Student: The target is GrlR, a negative regulator of the type III secretion system, from Nitrobacteraceae.

Its sequence is: MLQNGLYSIAFNAGLGGSGGAGVVVLCDGVLLGGDSSLLYKGAYSQRDGKFEATVRTSRHANEIPSLFGLDEATLSFAGTIIRGDARGFGASPQVPDIRLEVHLKFRAPI

The starting minibinder is: SNLTPEELLRELSNMLPRFYEFLKIIDDGTYTPEDQKELKDLGREFVMKMLGISEEQFEAMSEAARRNN

The predicted pose of the binder on its target:
């Protein structure tokens, strides 16, 4: 079961894509967080050892490219919960070739 | 009191390094009960700013979550 808390996230774009890391806060069905270039805002649910999430990412790092918006990408995630951690995959309906593998690790309760 | 989307984004992005500091001390094994209290306060602030909700609305959200446990 995913508790309300601070998580670290690791993500990897498949097929030789780049990887990255960030922080995620889960709180009562709300998913928030960010990394060095993006903010994350979304919702999650969990049932029977599985999770689903819909997350919008917005760029915050570079001035001009960040202006193409808070809605730069919307990703859907699905995966499994293992002892309070999670592993899954994310995709965007707008860009079907995008596939992210994600690993959420519980770090502390909030 | 109303921030532009760009100003809000900047404020939120400036909160992220504080979460990384907590990850660091958790990894180092130097995380204390006082740190837990501080993280809880930071998490509340982050949720409120990201969602654009008041303290009252945050408390209502938490109360609803407890009732559905």
């Amino acid at each position: 079961m995913l508790q309300n808390g601070l998580y670290s996230i690791a993500f990897n774009a498949g097929l030789g894509g780049s990887g990255g890391a960030g922080v995620v806060v889960l709180c009562d069905g709300v998913l928030l967080g960010g990394d060095s270039s993006l903010l994350y805002k979304g919702a999650y649910s969990q049932r029977d050892g599985k999770f689903e999430a819909t997350v919008r990412t917005s760029r915050h790092a570079n001035e001009i490219p960040s202006l193409f918006g808070l809605d730069e990408a919307t990703l859907s995630f699905a995966g499994t919960i293992i002892r309070g951690d999670a592993r899954g995959f994310g995709a965007s309906p707008q860009v079907p070739d995008i596939r992210l593998e994600v690993h959420l690790k519980f770090r502390a309760p909030i | 009191s109303n921030l532009t989307p760009e100003e809000l984004l900047r404020e939120l992005s400036n909160m992220l390094p504080r979460f990384y500091e907590f990850l660091k001390i958790i990894d180092d094994g130097t995380y204390t009960p006082e740190d837990q209290k501080e993280l809880k306060d930071l998490g509340r602030e982050f949720v409120m700013k990201m969602l654009g909700i008041s303290e009252e609305q945050f408390e209502a959200m938490s109360e609803a979550a407890r009732r559905n446990n």

Tutor: Every structure and outcome here is a computed prediction, with no experiment behind it.

Student: Do the binder mutations L9->Q and L51->S improve binding, or are they a liability?

Tutor: They're a predicted liability, so the starting design remains our baseline, the best so far. In helix 1, Q9 gains a hydrogen bond to the backbone of target R59 but stops packing against target H60. In helix 2, the short, polar S51 hardly reaches target V30, which leucine covers. The lost packing may outweigh the new bond.

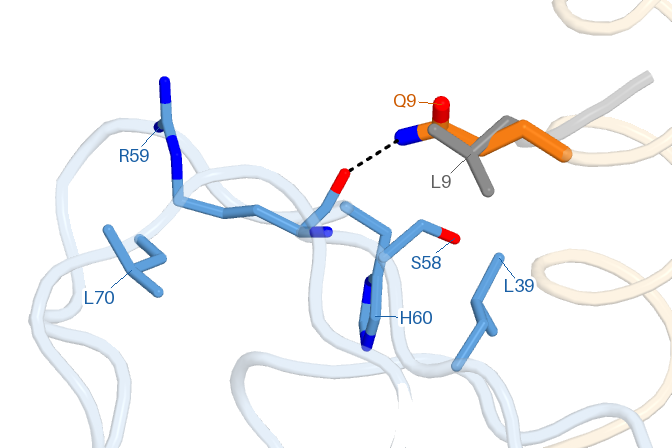
L9->Q beside target L39, R59 and H60, with the old side chain gray, the new one orange and target residues blue. Dashes in these pictures mark polar contacts in a single prediction; the description keeps to bonds found in a majority of the models.

Student: Is binding preserved in the variant with L16->R and F46->M?

Tutor: No, predicted binding is reduced. R16 hydrogen-bonds to the backbone of target D35 but gives up target L39 and H60. F46 lies against target V25, L32 and G33, whereas M46 only grazes L32. This nonpolar patch probably suits a broad ring better than a slender chain.

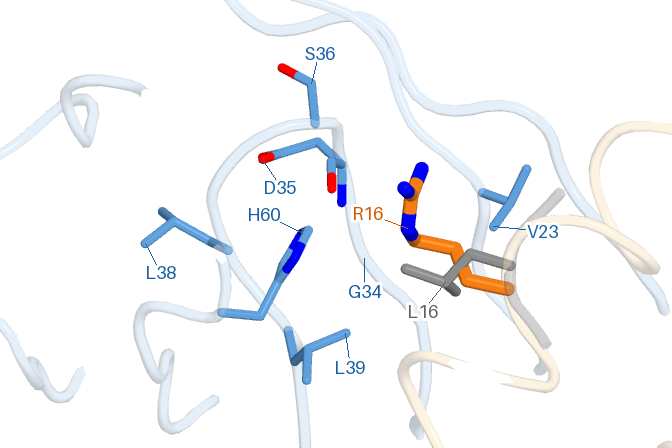
L16->R with target G34, D35, L39 and H60.

Student: Do S13->Q and D28->E compromise binding relative to the baseline?

Tutor: No, they're a predicted improvement, and both are kept. S13 simply rests against target H60, while the longer Q13 also hydrogen-bonds to its side chain and backbone. Binder position 28 has no stable contact before or after, so glutamine is the likelier contributor, though the pair isn't separated.

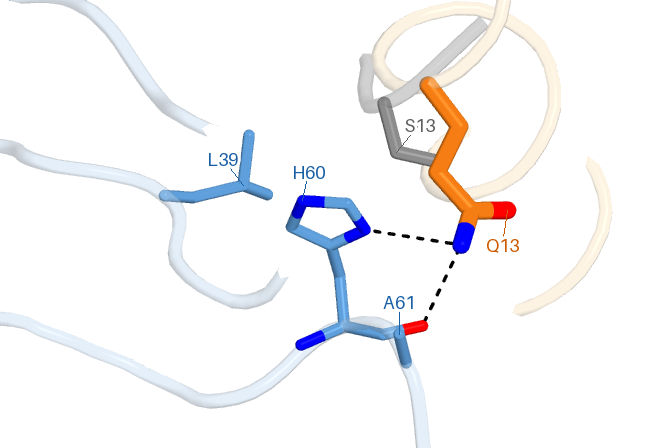
S13->Q with target L39, H60 and A61.

Student: Do G43->F and L51->I render the binder less effective?

Tutor: Yes, far less effective in the prediction, which finds no reliable binding position. G43 sits in helix 2, just brushing target I110, and L51 contacts target V30 and L32. Added bulk and altered branching may disturb that fit, but there are no dependable new contacts to judge by.

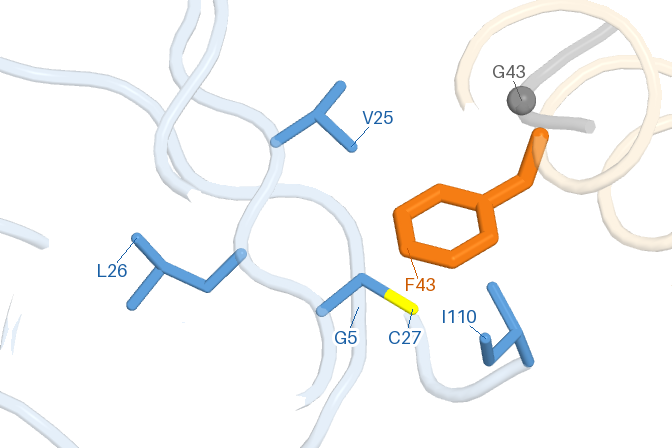
G43->F with target V25, C27 and I110.

Student: Would you expect F19->I and L51->V to loosen the binder's hold?

Tutor: Yes, I'd expect it to loosen greatly. I19 keeps target L6 and V23 but loses V25, and V51 keeps target V30 but loses L32. Both replacements are hydrophobic, which suggests that reach and shape matter too.

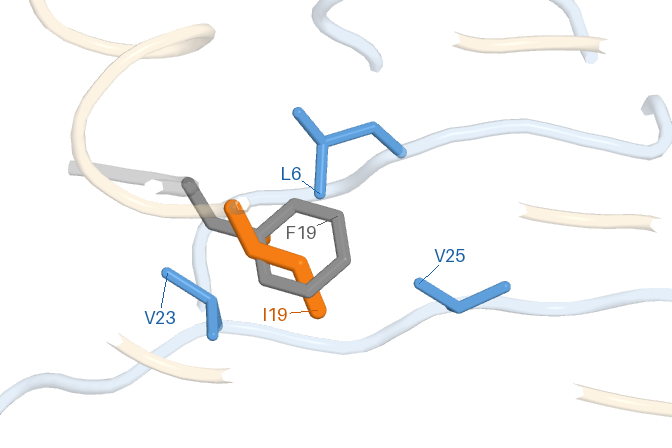
F19->I with target L6, V23 and V25.

Student: Are F19->T and L23->I an improvement or a liability?

Tutor: A severe predicted liability, leaving the binder's placement uncertain. In the baseline, F19 and L23 sit a helical turn apart and share target L6 and V23. Threonine is smaller and more polar than phenylalanine, and both replacements branch near the backbone, which helices tend to disfavor.

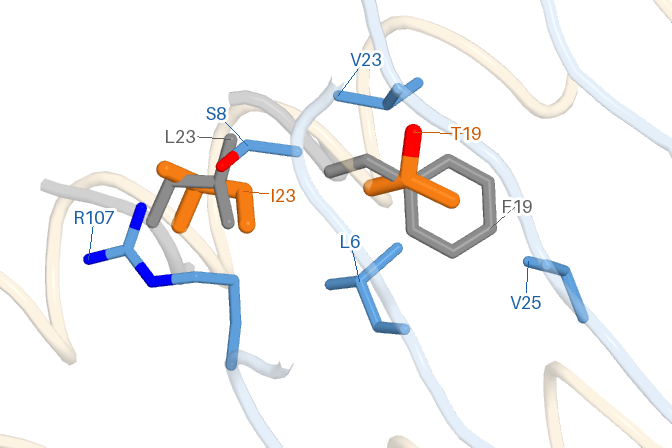
F19->T and L23->I with target L6, V23, V25 and R107.

Student: Is binding preserved with L23->Y and V47->N?

Tutor: No, it's predicted to fall sharply, and no trustworthy complex emerges. Tyrosine may crowd the space L23 occupies between target L6, V23 and R107. Asparagine puts a polar amide where V47 meets target C27 and L32, probably without a good hydrogen-bond partner.

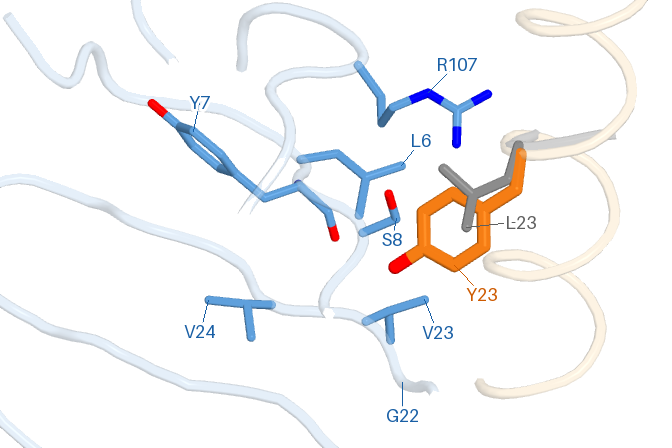
L23->Y, overlaid on the earlier design's pose, with target L6, V23 and R107.

Student: Do Y20->A and F46->L compromise binding?

Tutor: Yes, modelled binding suffers badly. Y20 lies over target G22 and V23, while alanine scarcely reaches V23. L46 keeps target V25 and L32 but loses G33. Glycines leave the target's backbone exposed, and flat rings may cover it best. Binder Q13 and M50 also lose backbone hydrogen bonds.

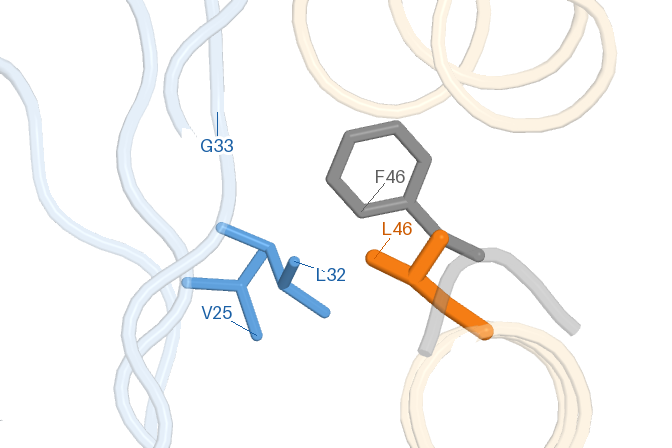
F46->L with target V25, L32 and G33.

Student: Do L23->I and M50->F make the binder less effective?

Tutor: Yes, it's predicted to be much less effective. I23 retains leucine's partners and adds target S8. F50 touches target L32 and K41 but lacks M50's backbone hydrogen bond to K41, and binder L51 loses target L32. These modest shifts don't fully explain so large a drop.

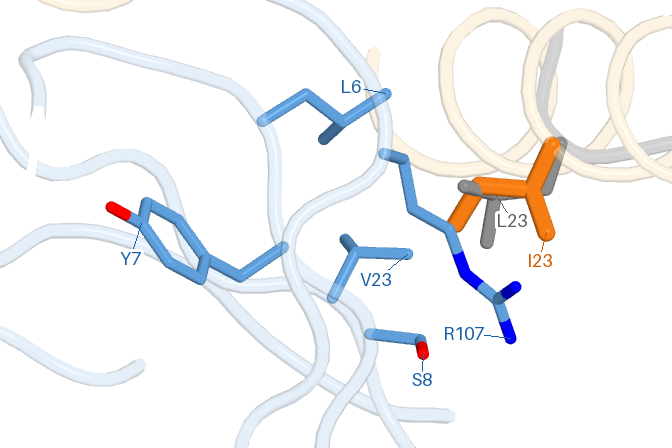
L23->I with target L6, S8, V23 and R107.

Student: Would you expect L39->P and L51->E to loosen the hold?

Tutor: Yes, the computed hold loosens drastically, with no settled arrangement. Binder L39 normally meets target L6 and I110, and proline could distort helix 2 there. Glutamate brings a charge to nonpolar target V30 and L32. Either could be responsible.

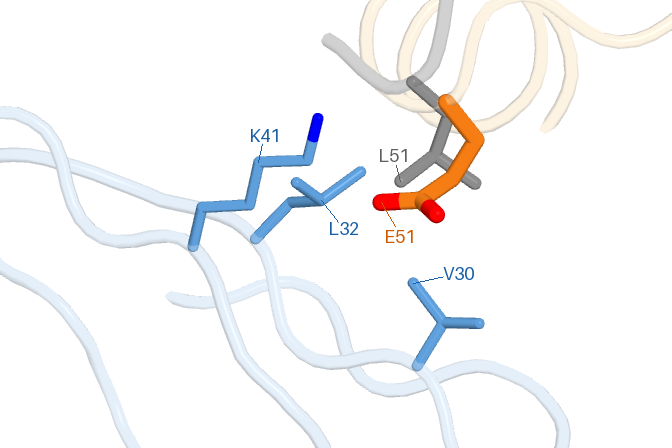
L51->E with target V30, L32 and K41.

Student: Do Y31->F and S62->H help binding or hurt it?

Tutor: They improve predicted binding, and both join the baseline. In a binder loop, F31 settles against target A108, which tyrosine only skims. In helix 3, H62 packs against target D28 and hydrogen-bonds to it, where serine barely reaches. Binder M61 gains contact with that aspartate too. Both sites plausibly contribute.

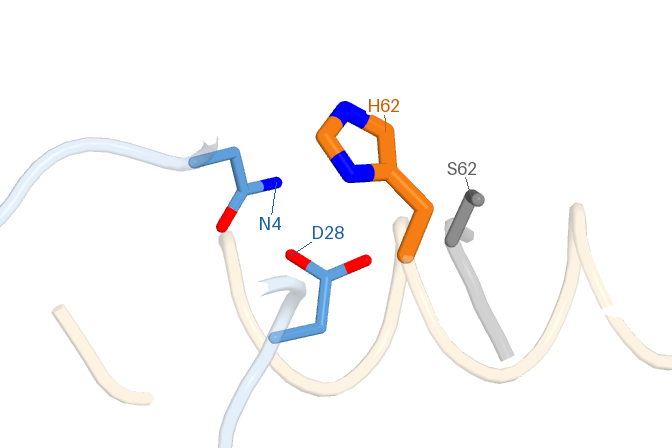
S62->H with target N4 and D28.

Student: Is binding preserved in the variant with P17->A and G43->A?

Tutor: Preserved and improved, by prediction, so both are carried forward. A43's methyl group rests on target I110, which glycine hardly touches. Position 17 makes no lasting contact either way, but binder L16 gains target G33 and binder L23 gains target V23. Alanine also favors helices more than proline or glycine does, so both helices may be steadier.

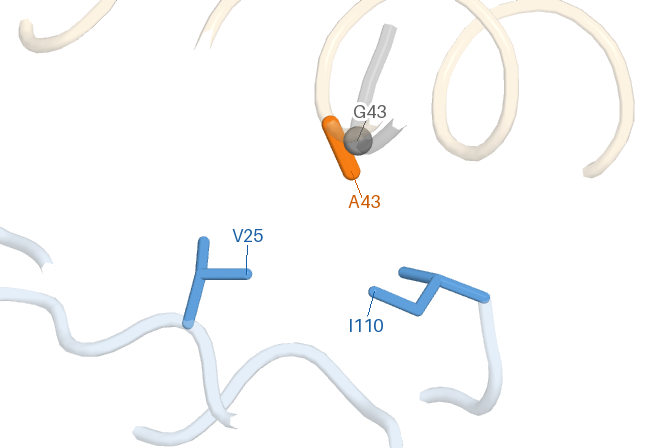
G43->A with target V25 and I110.

Student: Do Q13->M and A43->F compromise binding relative to that baseline?

Tutor: Yes, they're predicted to compromise it. M13 touches target L39 and H60 but cannot make glutamine's hydrogen bonds. F43 adds target G5, V25 and C27, yet binder L23, F31 and Q36 lose packing. The ring may wedge that part of the interface apart.

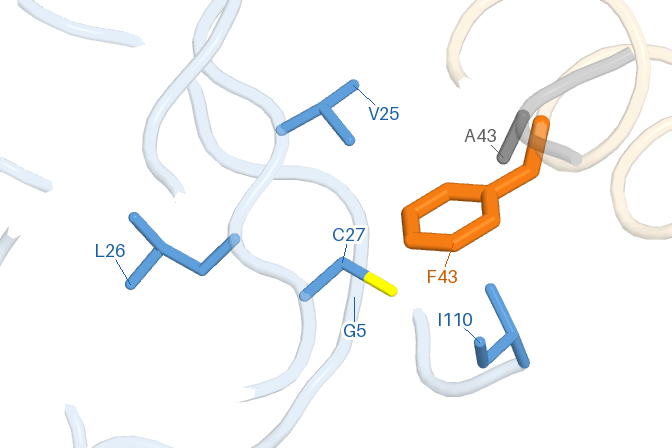
A43->F with target G5, V25, C27 and I110.

Student: Do Q13->E and M61->R render the binder less effective?

Tutor: No, it's modelled as about equally effective, and the baseline stays. E13 still hydrogen-bonds to the side chain of target H60, though no longer to its backbone. R61 only grazes target D28 and V30, so the opposite charges yield no salt bridge to replace methionine's packing.

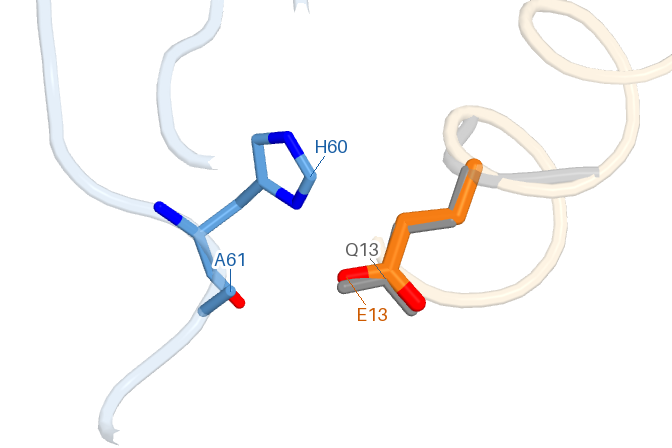
Q13->E with target H60 and A61.

Student: Would you expect M50->W and L51->M to loosen the hold?

Tutor: No, the expected hold is essentially unchanged, and neither is adopted. W50 spreads onto target G33 and Y40 but loses the backbone hydrogen bond to target K41, perhaps an even trade. Flexible, nonpolar M51 reaches target V30 and L32 just as leucine does.

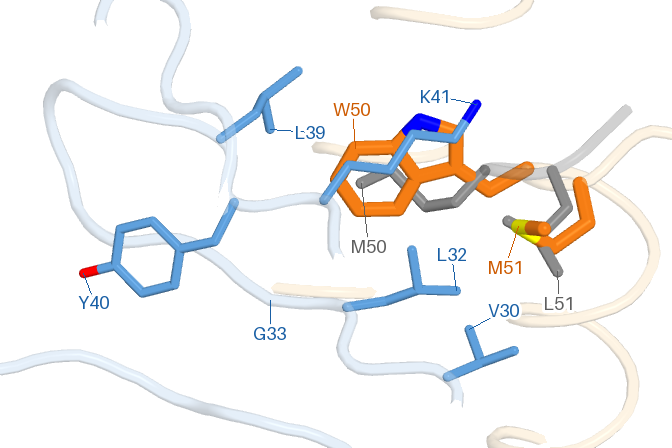
M50->W and L51->M with target V30, L32, Y40 and K41.

Student: Do L16->K and M61->Q improve binding, or are they a liability?

Tutor: They're a major predicted liability, with no convincing docked position. L16 lies against target G33 and G34, where burying lysine's charge is probably costly, consistent with the arginine variant. Glutamine's effect on the contact with target D28 can't be separated out.

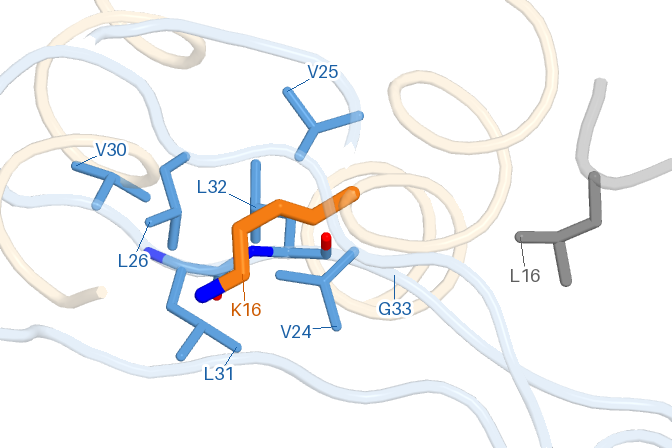
L16->K, overlaid on the earlier design's pose, with target V25, L32 and G33.

Student: Is binding preserved with L16->F and Q36->R?

Tutor: No, computed binding is greatly reduced. F16 adds target V23, L39 and H60, but binder Q13 loses all contact with H60, possibly displaced by the ring. R36 gives up glutamine's packing and hydrogen bond to the backbone of target P109. The extra packing apparently can't replace these polar anchors.

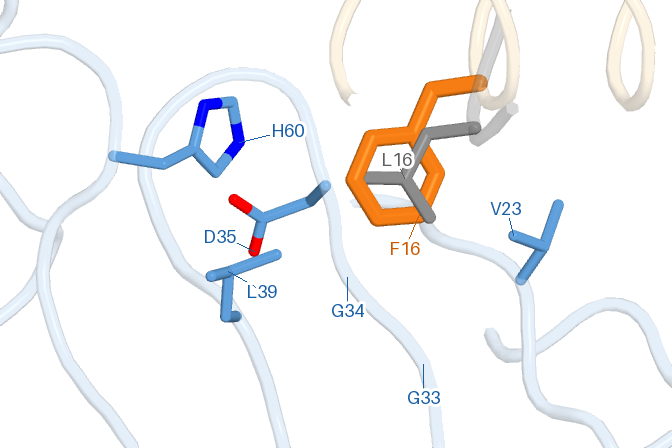
L16->F with target V23, G33, G34, L39 and H60.

Student: Do Y20->F and V47->I compromise binding?

Tutor: No, the prediction roughly matches the baseline, which stays. Lacking the hydroxyl, F20 loses a hydrogen bond to the backbone of target A21, but it still covers target G22 and V23 and adds D35. I47 keeps target C27 and L32 and adds V25. Both mutations seem to preserve the essential packing.

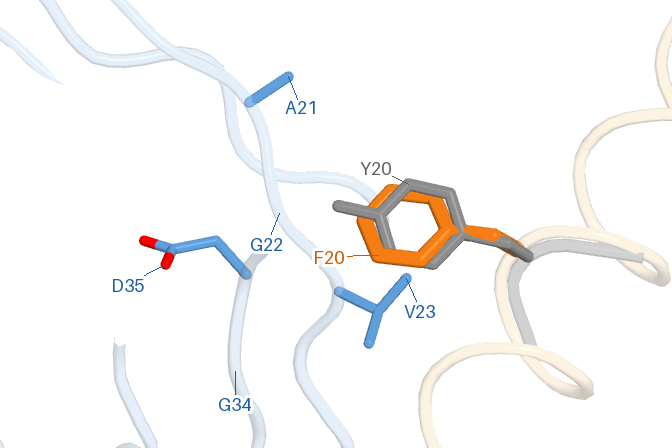
Y20->F with target A21, G22, V23 and D35.

Student: Which design is best overall?

Tutor: The one carrying S13->Q, P17->A, D28->E, Y31->F, G43->A and S62->H. It is predicted to bind far better than the start, with a confidently modelled interface.

Its sequence is: SNLTPEELLRELQNMLARFYEFLKIIDEGTFTPEDQKELKDLAREFVMKMLGISEEQFEAMHEAARRNN

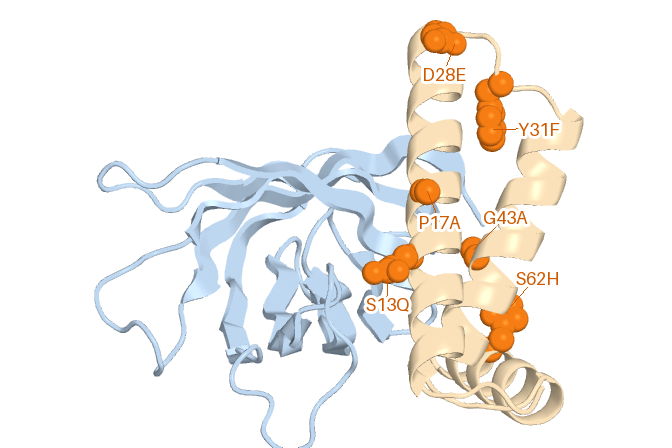
The whole final complex, with the target pale blue, the binder pale orange and side chains that differ from the start as orange spheres.

Student: What does this target want from a binder?

Tutor: The predictions favor a closely fitted hydrophobic face over the target's strands. Binder F19 and L23 cover target L6 and V23, while L16 and aromatic rings at 20 and 46 cover target G22, G33 and G34. Binder positions 47, 50 and 51 need nonpolar side chains that reach target L32, and a small alanine suits 43, beside target I110.

Around that core they favor polar anchors: binder Q13 to target H60, binder D27 to target R107, binder Q36 to the backbone of target P109, and binder H62 to target D28.

They disfavor charged or polar residues in the core, smaller side chains at 19, 20 and 46, phenylalanine at 16 or 43, isoleucine at 23 or 51, and proline within the helices. Because the mutations come in pairs, each single-position preference is an inference.